The starting design is an antibody Fv modelled against a metal-sulfur cluster biosynthetic enzyme. All structures and binding outcomes here are computed predictions, not measurements.

Target: MITKEDVLKAIEDVKHPAIDLSLVELGIVKTVEVENNKVKIIFAFPFPNIPIADMLINSIKQPIIGLGAEYEDSIVMMTEEEKQRFLMLEQSAWKGM

Starting design: VH: EVKLVESEGGLVQPGSSMKFSCTASGFTFSIYAMAWVRQVPGKGLEWVANILNNDSKKDYLDSLKSRFIISRDNAKNILYLQMSSLKSEDTATYYCARFIFPMGLDYWGQGTTLTVSS VL: DIVMTQSQKFMSTSVGDRVSVTCKASQNIKFLLAWYQQKPGQSPKALIYSAIVRYSGVPDRFTGSGSGTDFTLTINNVQSEDLAYFCQQNYNRRLTFGGGTKLEIK

This is the structural model for those sequences.
């Protein structure tokens, strides 16, 4: 059976395409829940209507599906505290596409 | 209220040096990337340089990088542009601006004018 | 560097009109384009980011569209001011601008 540790290993190094940090480090991957072979990811975004959101989500989804997991996700907005942390990290590591 | 105020401009001779400062308030300066943009009279906007929230990564318009240095003092909330070997084509209004990816230059100063003339 | 081209340097229009300002990138920049407005004697103000997203407080008469290399800023109900509009890419850290488009209101 797929464990939470298996999922974390599969996604922990997935990088943002324009920021030299992982989606986990940035807090874009907020919650990872695993029950049997079902994985639920909660994504958090700092701004509404992020045009690259689908690209970010797919970069996490594909490795998880590759483990043979049943996949589900949802999106929430970052809290103000989470957004400030995200900005600090983003503005130190922005590399461009 | 986010506010960016550039230092006073001036008239200088070709070959001179000058340093602009930009004082930031109303936001946590130390977490934001910053940029300088200039505008020659009667022409469009030209990106000059940018600096991430620390001094480790800077980028310059290629034609300017041998003469212009962007820097910042996060303790004082000041962005700098050091300009040397000034030429008449450097005559422009210089704007300090705050940068956020992917949004761009979301807040701008009022601008300060450099005139390079003999 | 990524060259941003605004082929229309000047446009004549009237108050209440609908106008479209175009911008072309020399390479695919996806959606990573911003639009700025500048009034005479003032600093630029941010209007649109990520090609289509309005900044807070920007009226819905401003609409961005396009992706890749071809982008459009559509302005409905043009107001009675001489205004310039600039596109700018932030696909990379070298934040190049288009040459600008100035509206002349009759």
């Amino acid at each position: 059976m797929i464990t939470k540790e298996d999922v974390l290993k599969a996604i922990e190094d997935v990088k943002h395409p324009a920021i030299d940090l992982s989606l986990v480090e940035l807090g874009i991957v907020k919650t990872v829940e695993v029950e049997n072979n079902k994985v639920k990811i909660i994504f958090a975004f700092p701004f509404p209507n992020i045009p690259i959101a689908d690209m970010l989500i797919n970069s996490i989804k594909q490795p998880i599906i590759g483990l043979g997991a049943e996949y589900e996700d949802s999106i929430v907005m970052m809290t103000e505290e989470e957004k400030q942390r995200f900005l600090m990290l983003e503005q130190s590591a922005w590399k461009g596409m | 209220e986010v506010k960016l105020v550039e230092s006073e401009g001036g008239l200088v001779q070709p070959g001179s040096s000058m340093k602009f400062s930009c004082t930031a308030s109303g936001f946590t300066f130390s977490i934001y990337a910053m940029a300088w943009v200039r505008q020659v009279p009667g022409k469009g906007l030209e990106w000059v340089a940018n600096i991430l929230n620390n001094d480790s990564k800077k980028d310059y318009l290629d034609s300017l990088k041998s003469r212009f240095i962007i820097s910042r003092d996060n303790a004082k909330n000041i962005l700098y542009l050091q300009m040397s070997s000034l030429k008449s084509e450097d005559t422009a209004t210089y704007y300090c601006a705050r940068f956020i990816f992917p949004m761009g230059l979301d807040y701008w100063g009022q601008g300060t004018t450099l005139t390079v003339s003999s | 560097d990524i060259v941003m081209t605004q082929s229309q340097k000047f446009m004549s229009t009237s108050v209440g009109d609908r106008v479209s300002v175009t911008c072309k990138a020399s390479q695919n920049i996806k959606f990573l384009l911003a639009w700025y407005q500048q009034k005479p004697g003032q600093s630029p103000k941010a209007l649109i980011y990520s090609a289509i997203v309005r900044y807070s407080g920007v009226p819905d008469r401003f609409t961005g569209s396009g992706s890749g290399t071809d982008f459009t800023l559509t302005i409905n109900n043009v107001q009675s001011e001489d205004l310039a509009y600039f596109c700018q890419q932030n696909y990379n850290r070298r934040l190049t601008f288009g040459g600008g488009t100035k509206l002349e209101i009759k």

Binder residues carry H: for the heavy chain or L: for the light chain, and unprefixed residues belong to the target. Numbering runs sequentially along each chain.

The heavy chain lies along a target helix, with H:Ile31 on Met88, H:Tyr32 on Leu87 and H:Asn53 on Gln91 and Ser92. CDR-H3 reaches Ala18, Phe47, Glu90 and Trp94. The light chain mainly meets loops, at Pro51, Trp94 and Met97. This design is the first baseline.

## Variant 1: H:P102L

H:Pro102, in CDR-H3, only grazes Glu90. In the prediction, H:P102L renders the binder far stickier toward the target, and the variant becomes the baseline.

Leucine rests against Phe86 and Trp94, and its backbone hydrogen-bonds to Glu90. The gain plausibly comes from covering aromatic surface and supplying a backbone NH, which proline lacks. The pose also shifts, rearranging the contacts of H:Ile31 and H:Asn53, so the effect may not be purely local.

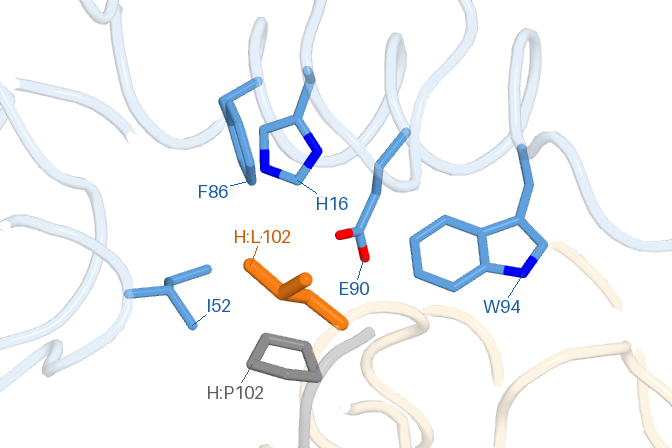
H:P102L, with the old side chain gray, the new one orange, and target residues including Phe86, Glu90 and Trp94 blue. Here and below, any dashes link polar atoms that lie close in one sampled model; the discussion ignores those that don't recur across predictions.

## Variant 2: H:L102T

H:Leu102 contacts Phe86, Trp94 and, through its backbone, Glu90. In mutant H:L102T, predicted binding is diminished, and the baseline stands.

Threonine keeps Trp94 and the backbone bond, adding Ile19 and another hydrogen bond to Glu90, but loses Phe86. The extra polar contact apparently cannot replace leucine's hydrophobic packing.

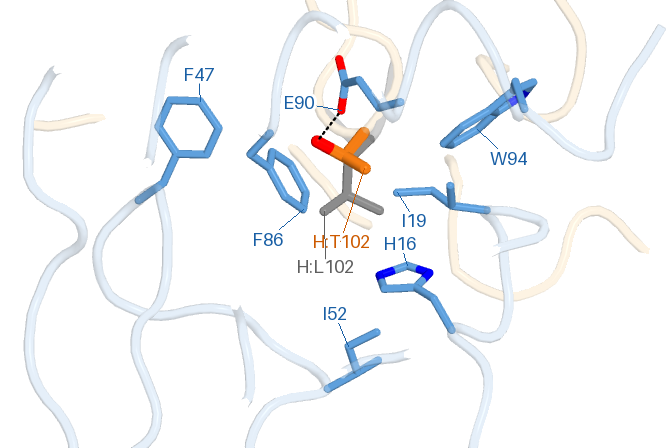
H:L102T with target Ile19, Phe86, Glu90 and Trp94.

## Variant 3: H:L102I

The same leucine, lying against Phe86 and Trp94, becomes its isomer. When H:L102I is introduced into the baseline, modelled binding declines, so leucine stays.

Isoleucine holds Trp94 but loses both Phe86 and the Glu90 bond. Branching closer to the backbone probably fits this site less well, despite similar hydrophobicity.

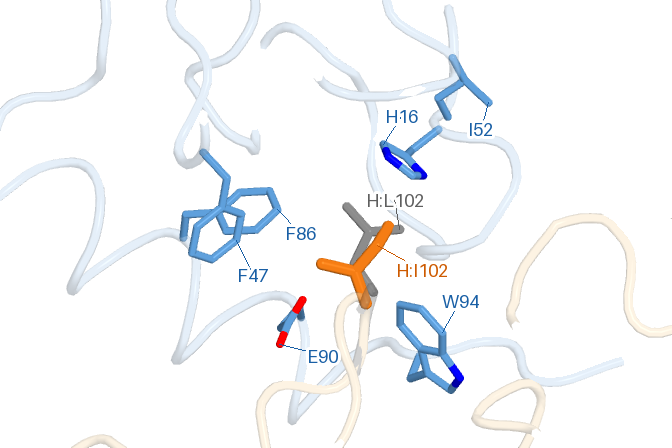
H:L102I beside target Phe86, Glu90 and Trp94.

## Variant 4: H:L102F

An aromatic ring replaces H:Leu102 next to Phe86 and Trp94. Swap in H:L102F and the design ends up a far weaker predicted binder. The change is dropped.

Phenylalanine retains leucine's contacts and adds Phe47 and Ile50, while L:Lys30 loses a hydrogen bond to the Pro17 backbone. The ring may be too bulky, though the contacts alone do not explain so large a fall.

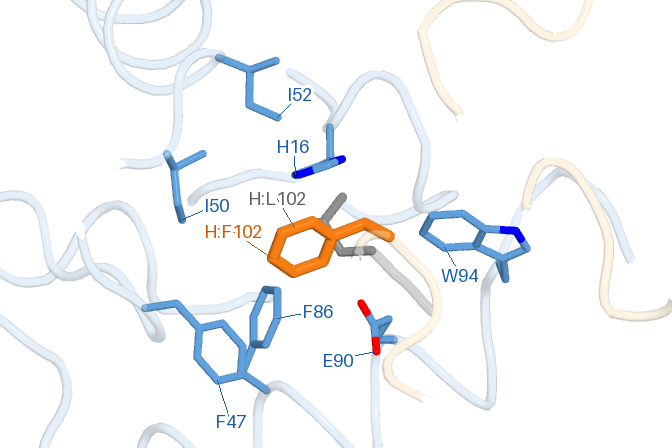
H:L102F among target Phe47, Ile50, Phe86 and Trp94.

## Variant 5: H:I100M

H:Ile100, in CDR-H3, sits against Phe47 and Leu87. Computed affinity following H:I100M turns out lower, and isoleucine is retained.

Methionine touches the same two residues, so the contacts offer no clear cause. Its more flexible chain may cost more to hold in place.

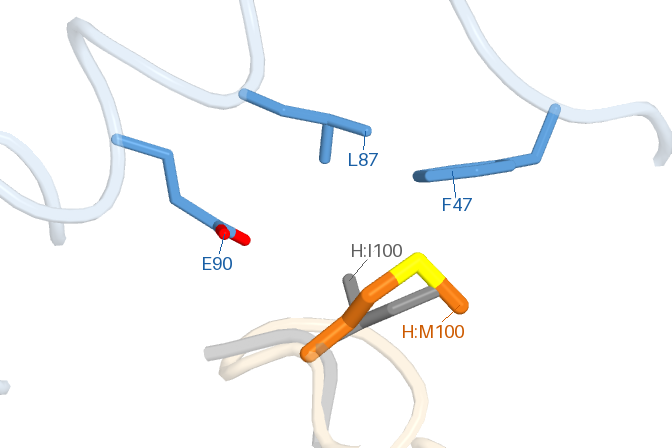
H:I100M with target Phe47, Leu87 and Glu90.

## Variant 6: L:I52V

L:Ile52, in CDR-L2, leans on Pro51. For target binding, L:I52V is predicted to be on par with the baseline, which remains in place.

The shorter valine hardly reaches Pro51, but L:Ser50 picks up that contact, perhaps compensating.

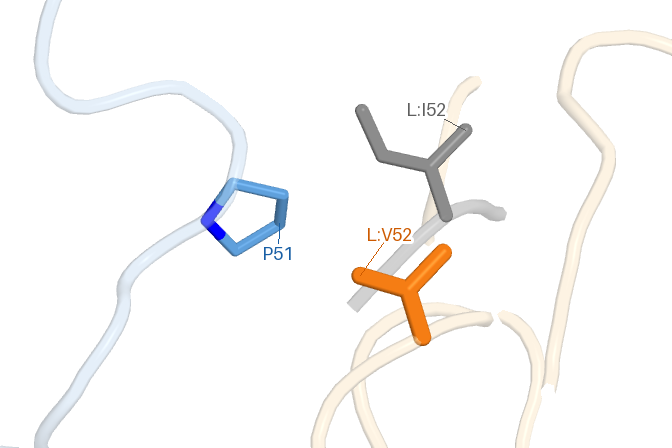
L:I52V next to target Pro51.

## Variant 7: H:L102M

An unbranched side chain replaces H:Leu102 against Phe86 and Trp94. In the model, H:L102M renders the binder less sticky toward the target, and it is set aside.

Methionine preserves Trp94 and the Glu90 bond but misses Phe86, as threonine and isoleucine do. Leucine's shape seems suited to reaching that ring without excess bulk.

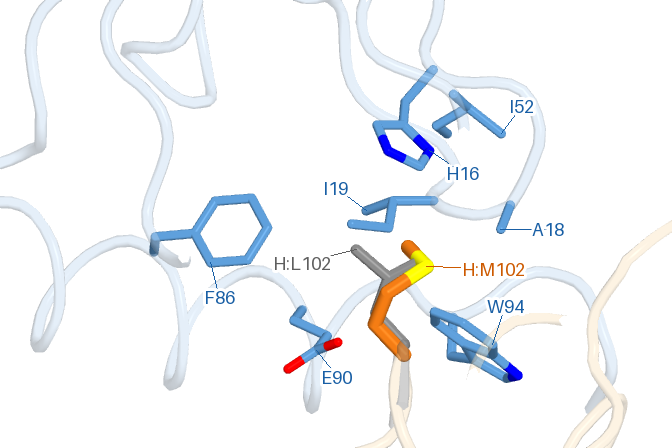
H:L102M near target Phe86, Glu90 and Trp94.

## Variant 8: H:N53Y

H:Asn53, in CDR-H2, touches Gln91 and bonds to it through its backbone. Mutant H:N53Y shows enhanced predicted binding and becomes the baseline.

Tyrosine keeps both interactions and adds Met88, whose nonpolar, sulfur-containing side chain is a good partner for an aromatic ring. That likely helps, as may the contacts gained by H:Ala33 with Gln91 and L:Ser50 with Pro51.

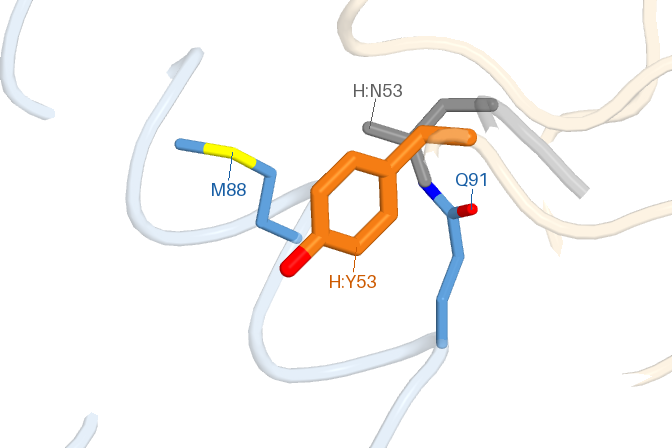
H:N53Y with target Met88 and Gln91.

## Variant 9: L:Y91S

L:Tyr91, in CDR-L3, now makes a backbone hydrogen bond to Trp94. When L:Y91S is introduced, predicted binding holds roughly steady. The baseline keeps tyrosine.

Serine only brushes Trp94, Gly96 and Met97. L:Lys30 and L:Leu32 both gain contact with Met97, which may offset the loss.

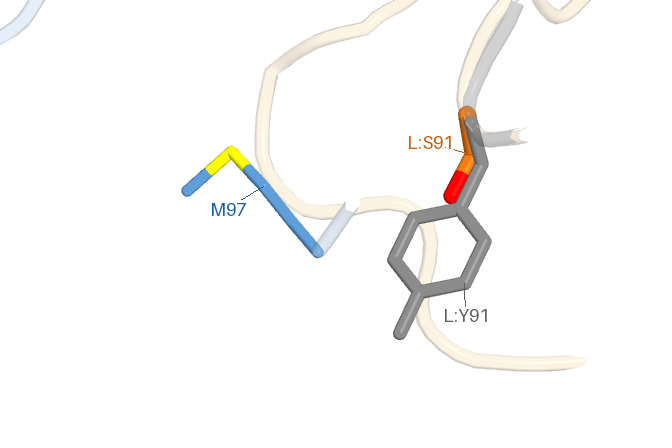
L:Y91S beside target Met97.

## Variant 10: H:F101W

H:Phe101, in CDR-H3, lies across Glu90, Gln91 and Trp94, with a backbone bond to Glu90. Swapping in H:F101W gives a weaker modelled binder, so phenylalanine stays.

Tryptophan makes the same contacts, while H:Ile31 loses Leu87 and H:Ala33 gains a backbone bond to Gln91. The larger ring may nudge the heavy chain on the helix, but the cause is unclear.

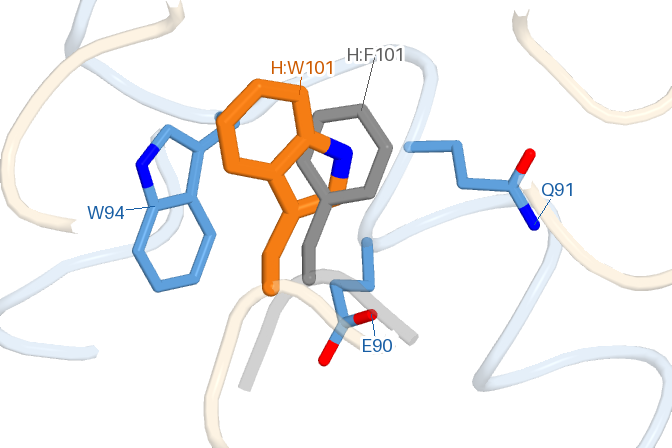
H:F101W with target Glu90, Gln91 and Trp94.

## Variant 11: L:L32S

L:Leu32, in CDR-L1, presses against Trp94. Predicted affinity following L:L32S turns out lower, and the change is discarded.

Serine has no lasting target contact, and L:Phe31 and L:Asn92 lose Ile52 and Gly96, respectively. Removing hydrophobic cover from Trp94 probably costs more than new light-chain contacts with Met97 return.

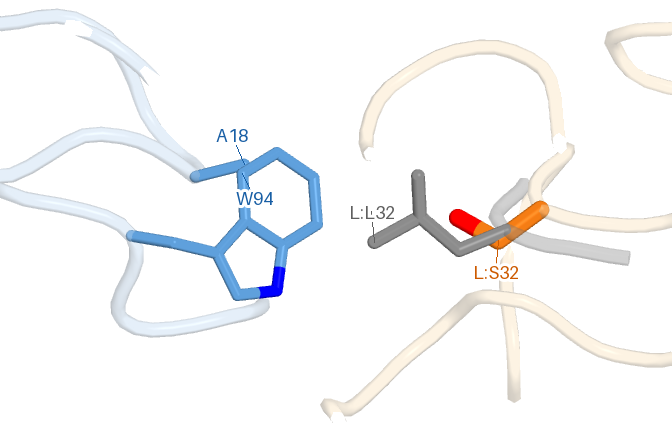
L:L32S near target Ala18 and Trp94.

## Variant 12: H:F101K/L:Y49F

H:Phe101 covers Glu90, Gln91 and Trp94, while framework residue L:Tyr49 hydrogen-bonds to the Pro48 backbone. In expected binding, H:F101K/L:Y49F is far inferior to the baseline. Neither change is kept.

H:Lys101 meets Ala18, Glu90 and Trp94 but not Gln91. L:Phe49, lacking the hydroxyl, loses its bond and only skims Phe47. H:Leu102 also loses Trp94 and its Glu90 bond, and L:Lys30 approaches the like-charged Lys95. Disturbed CDR-H3 packing is a plausible cause, but neither change is tested alone.

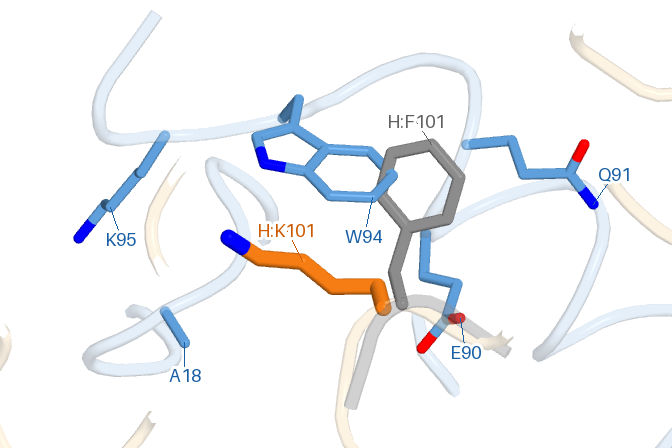
H:F101K with target Ala18, Glu90, Gln91, Trp94 and Lys95.

## Variant 13: H:T28I/L:Y49Q

H:Thr28, in CDR-H1, has marginal contact with Gln84, and L:Tyr49 bonds to the Pro48 backbone. As modelled, H:T28I/L:Y49Q leaves the binder about as sticky as before, and the baseline stands.

H:Ile28 still scarcely meets Gln84, and L:Gln49 makes no consistent contact. The Pro48 bond therefore looks dispensable, at least in this pairing.

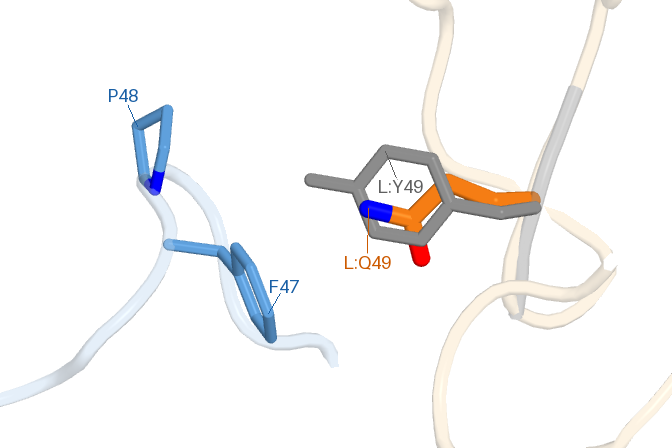
L:Y49Q beside target Phe47 and Pro48.

## Variant 14: H:Y32P

H:Tyr32, in CDR-H1, rests on Leu87. In mutant H:Y32P, computed binding is about preserved, and the change is not carried forward.

Proline gives up Leu87 and merely grazes Gln91, while L:Lys30 regains its Pro17 bond. The tyrosine may matter little because other heavy-chain residues also cover Leu87.

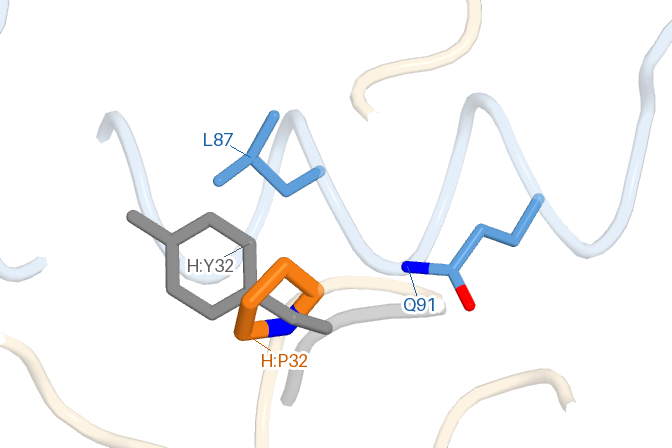
H:Y32P with target Leu87 and Gln91.

## Variant 15: H:I31V/L:F31W

H:Ile31, in CDR-H1, touches Gln84, Leu87 and Met88, with a backbone bond to Gln91. L:Phe31, in CDR-L1, touches Ile52. When H:I31V/L:F31W is introduced, predicted binding improves, and the pair joins the baseline.

H:Val31 loses only Leu87. L:Trp31 keeps Ile52 and extends over Pro17 and Ala18. Nearby, L:Lys30 bonds to the Pro17 backbone, while H:Thr28 settles against Gln84. The broader indole may help by bridging two target loops, but the two changes' contributions cannot be separated.

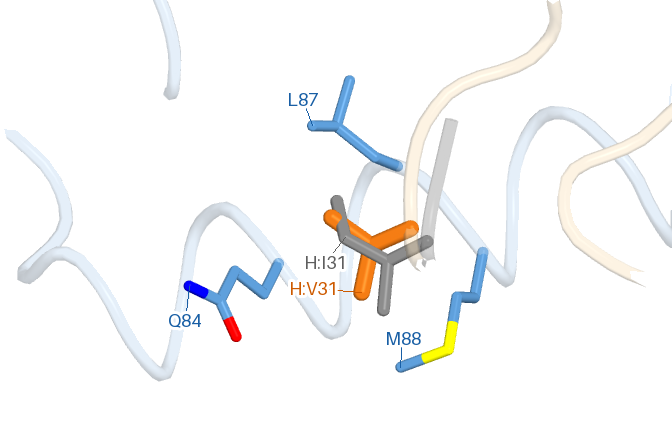
H:I31V with target Gln84, Leu87 and Met88.

## Variant 16: L:Y55F

L:Tyr55, in CDR-L2, has no persistent target contact. Swap in L:Y55F and the design is predicted to bind much like the baseline, which is retained.

Phenylalanine also stays clear of the target, so the hydroxyl presumably contributes little.

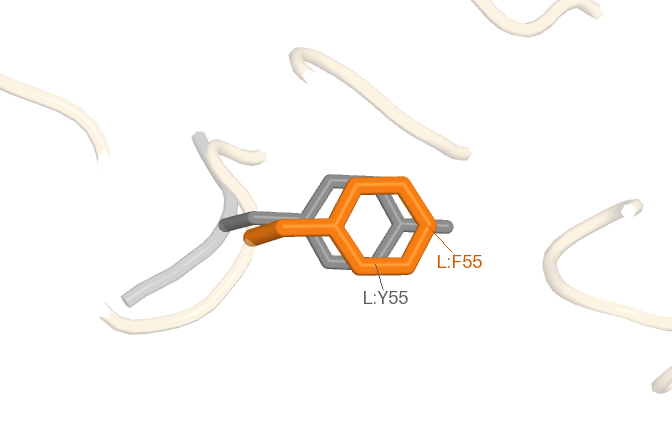
L:Y55F, with no target residue close enough to draw.

## The resulting design

The best design carries H:I31V/H:N53Y/H:P102L/L:F31W. It is predicted to bind far better than the start, with a confidently modelled interface.

Final design: VH: EVKLVESEGGLVQPGSSMKFSCTASGFTFSVYAMAWVRQVPGKGLEWVANILYNDSKKDYLDSLKSRFIISRDNAKNILYLQMSSLKSEDTATYYCARFIFLMGLDYWGQGTTLTVSS VL: DIVMTQSQKFMSTSVGDRVSVTCKASQNIKWLLAWYQQKPGQSPKALIYSAIVRYSGVPDRFTGSGSGTDFTLTINNVQSEDLAYFCQQNYNRRLTFGGGTKLEIK

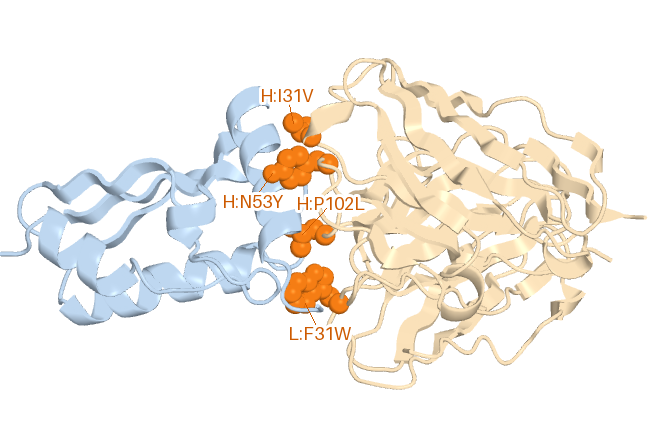
The whole final complex, with the target pale blue, the binder pale orange and the side chains that differ from the start as orange spheres.

## What this target wants

The predictions favor closely fitted hydrophobic side chains along the helix from Gln84 to Gln91 and over Phe47 and Trp94, supported by hydrogen bonds from the binder's backbone to Glu90 and Gln91. CDR-H3 is central. Leucine at H:102, reaching Phe86 and Trp94, beats every alternative tried, and isoleucine at H:100 and phenylalanine at H:101 are preferred beside it.

Around this core, the models favor tyrosine at H:53 against Met88 and leucine at L:32 against Trp94. Tryptophan at L:31 and valine at H:31 are supported only as a pair. Positions H:28, H:32, L:52, L:55 and L:91 tolerate the changes tried.

The predictions argue against larger rings at H:101 or H:102, methionine at H:100 or H:102, proline or beta-branching at H:102, and a small polar residue at L:32. Lysine at H:101 is suspect, though never isolated. In the core, shape appears to matter more than added contacts.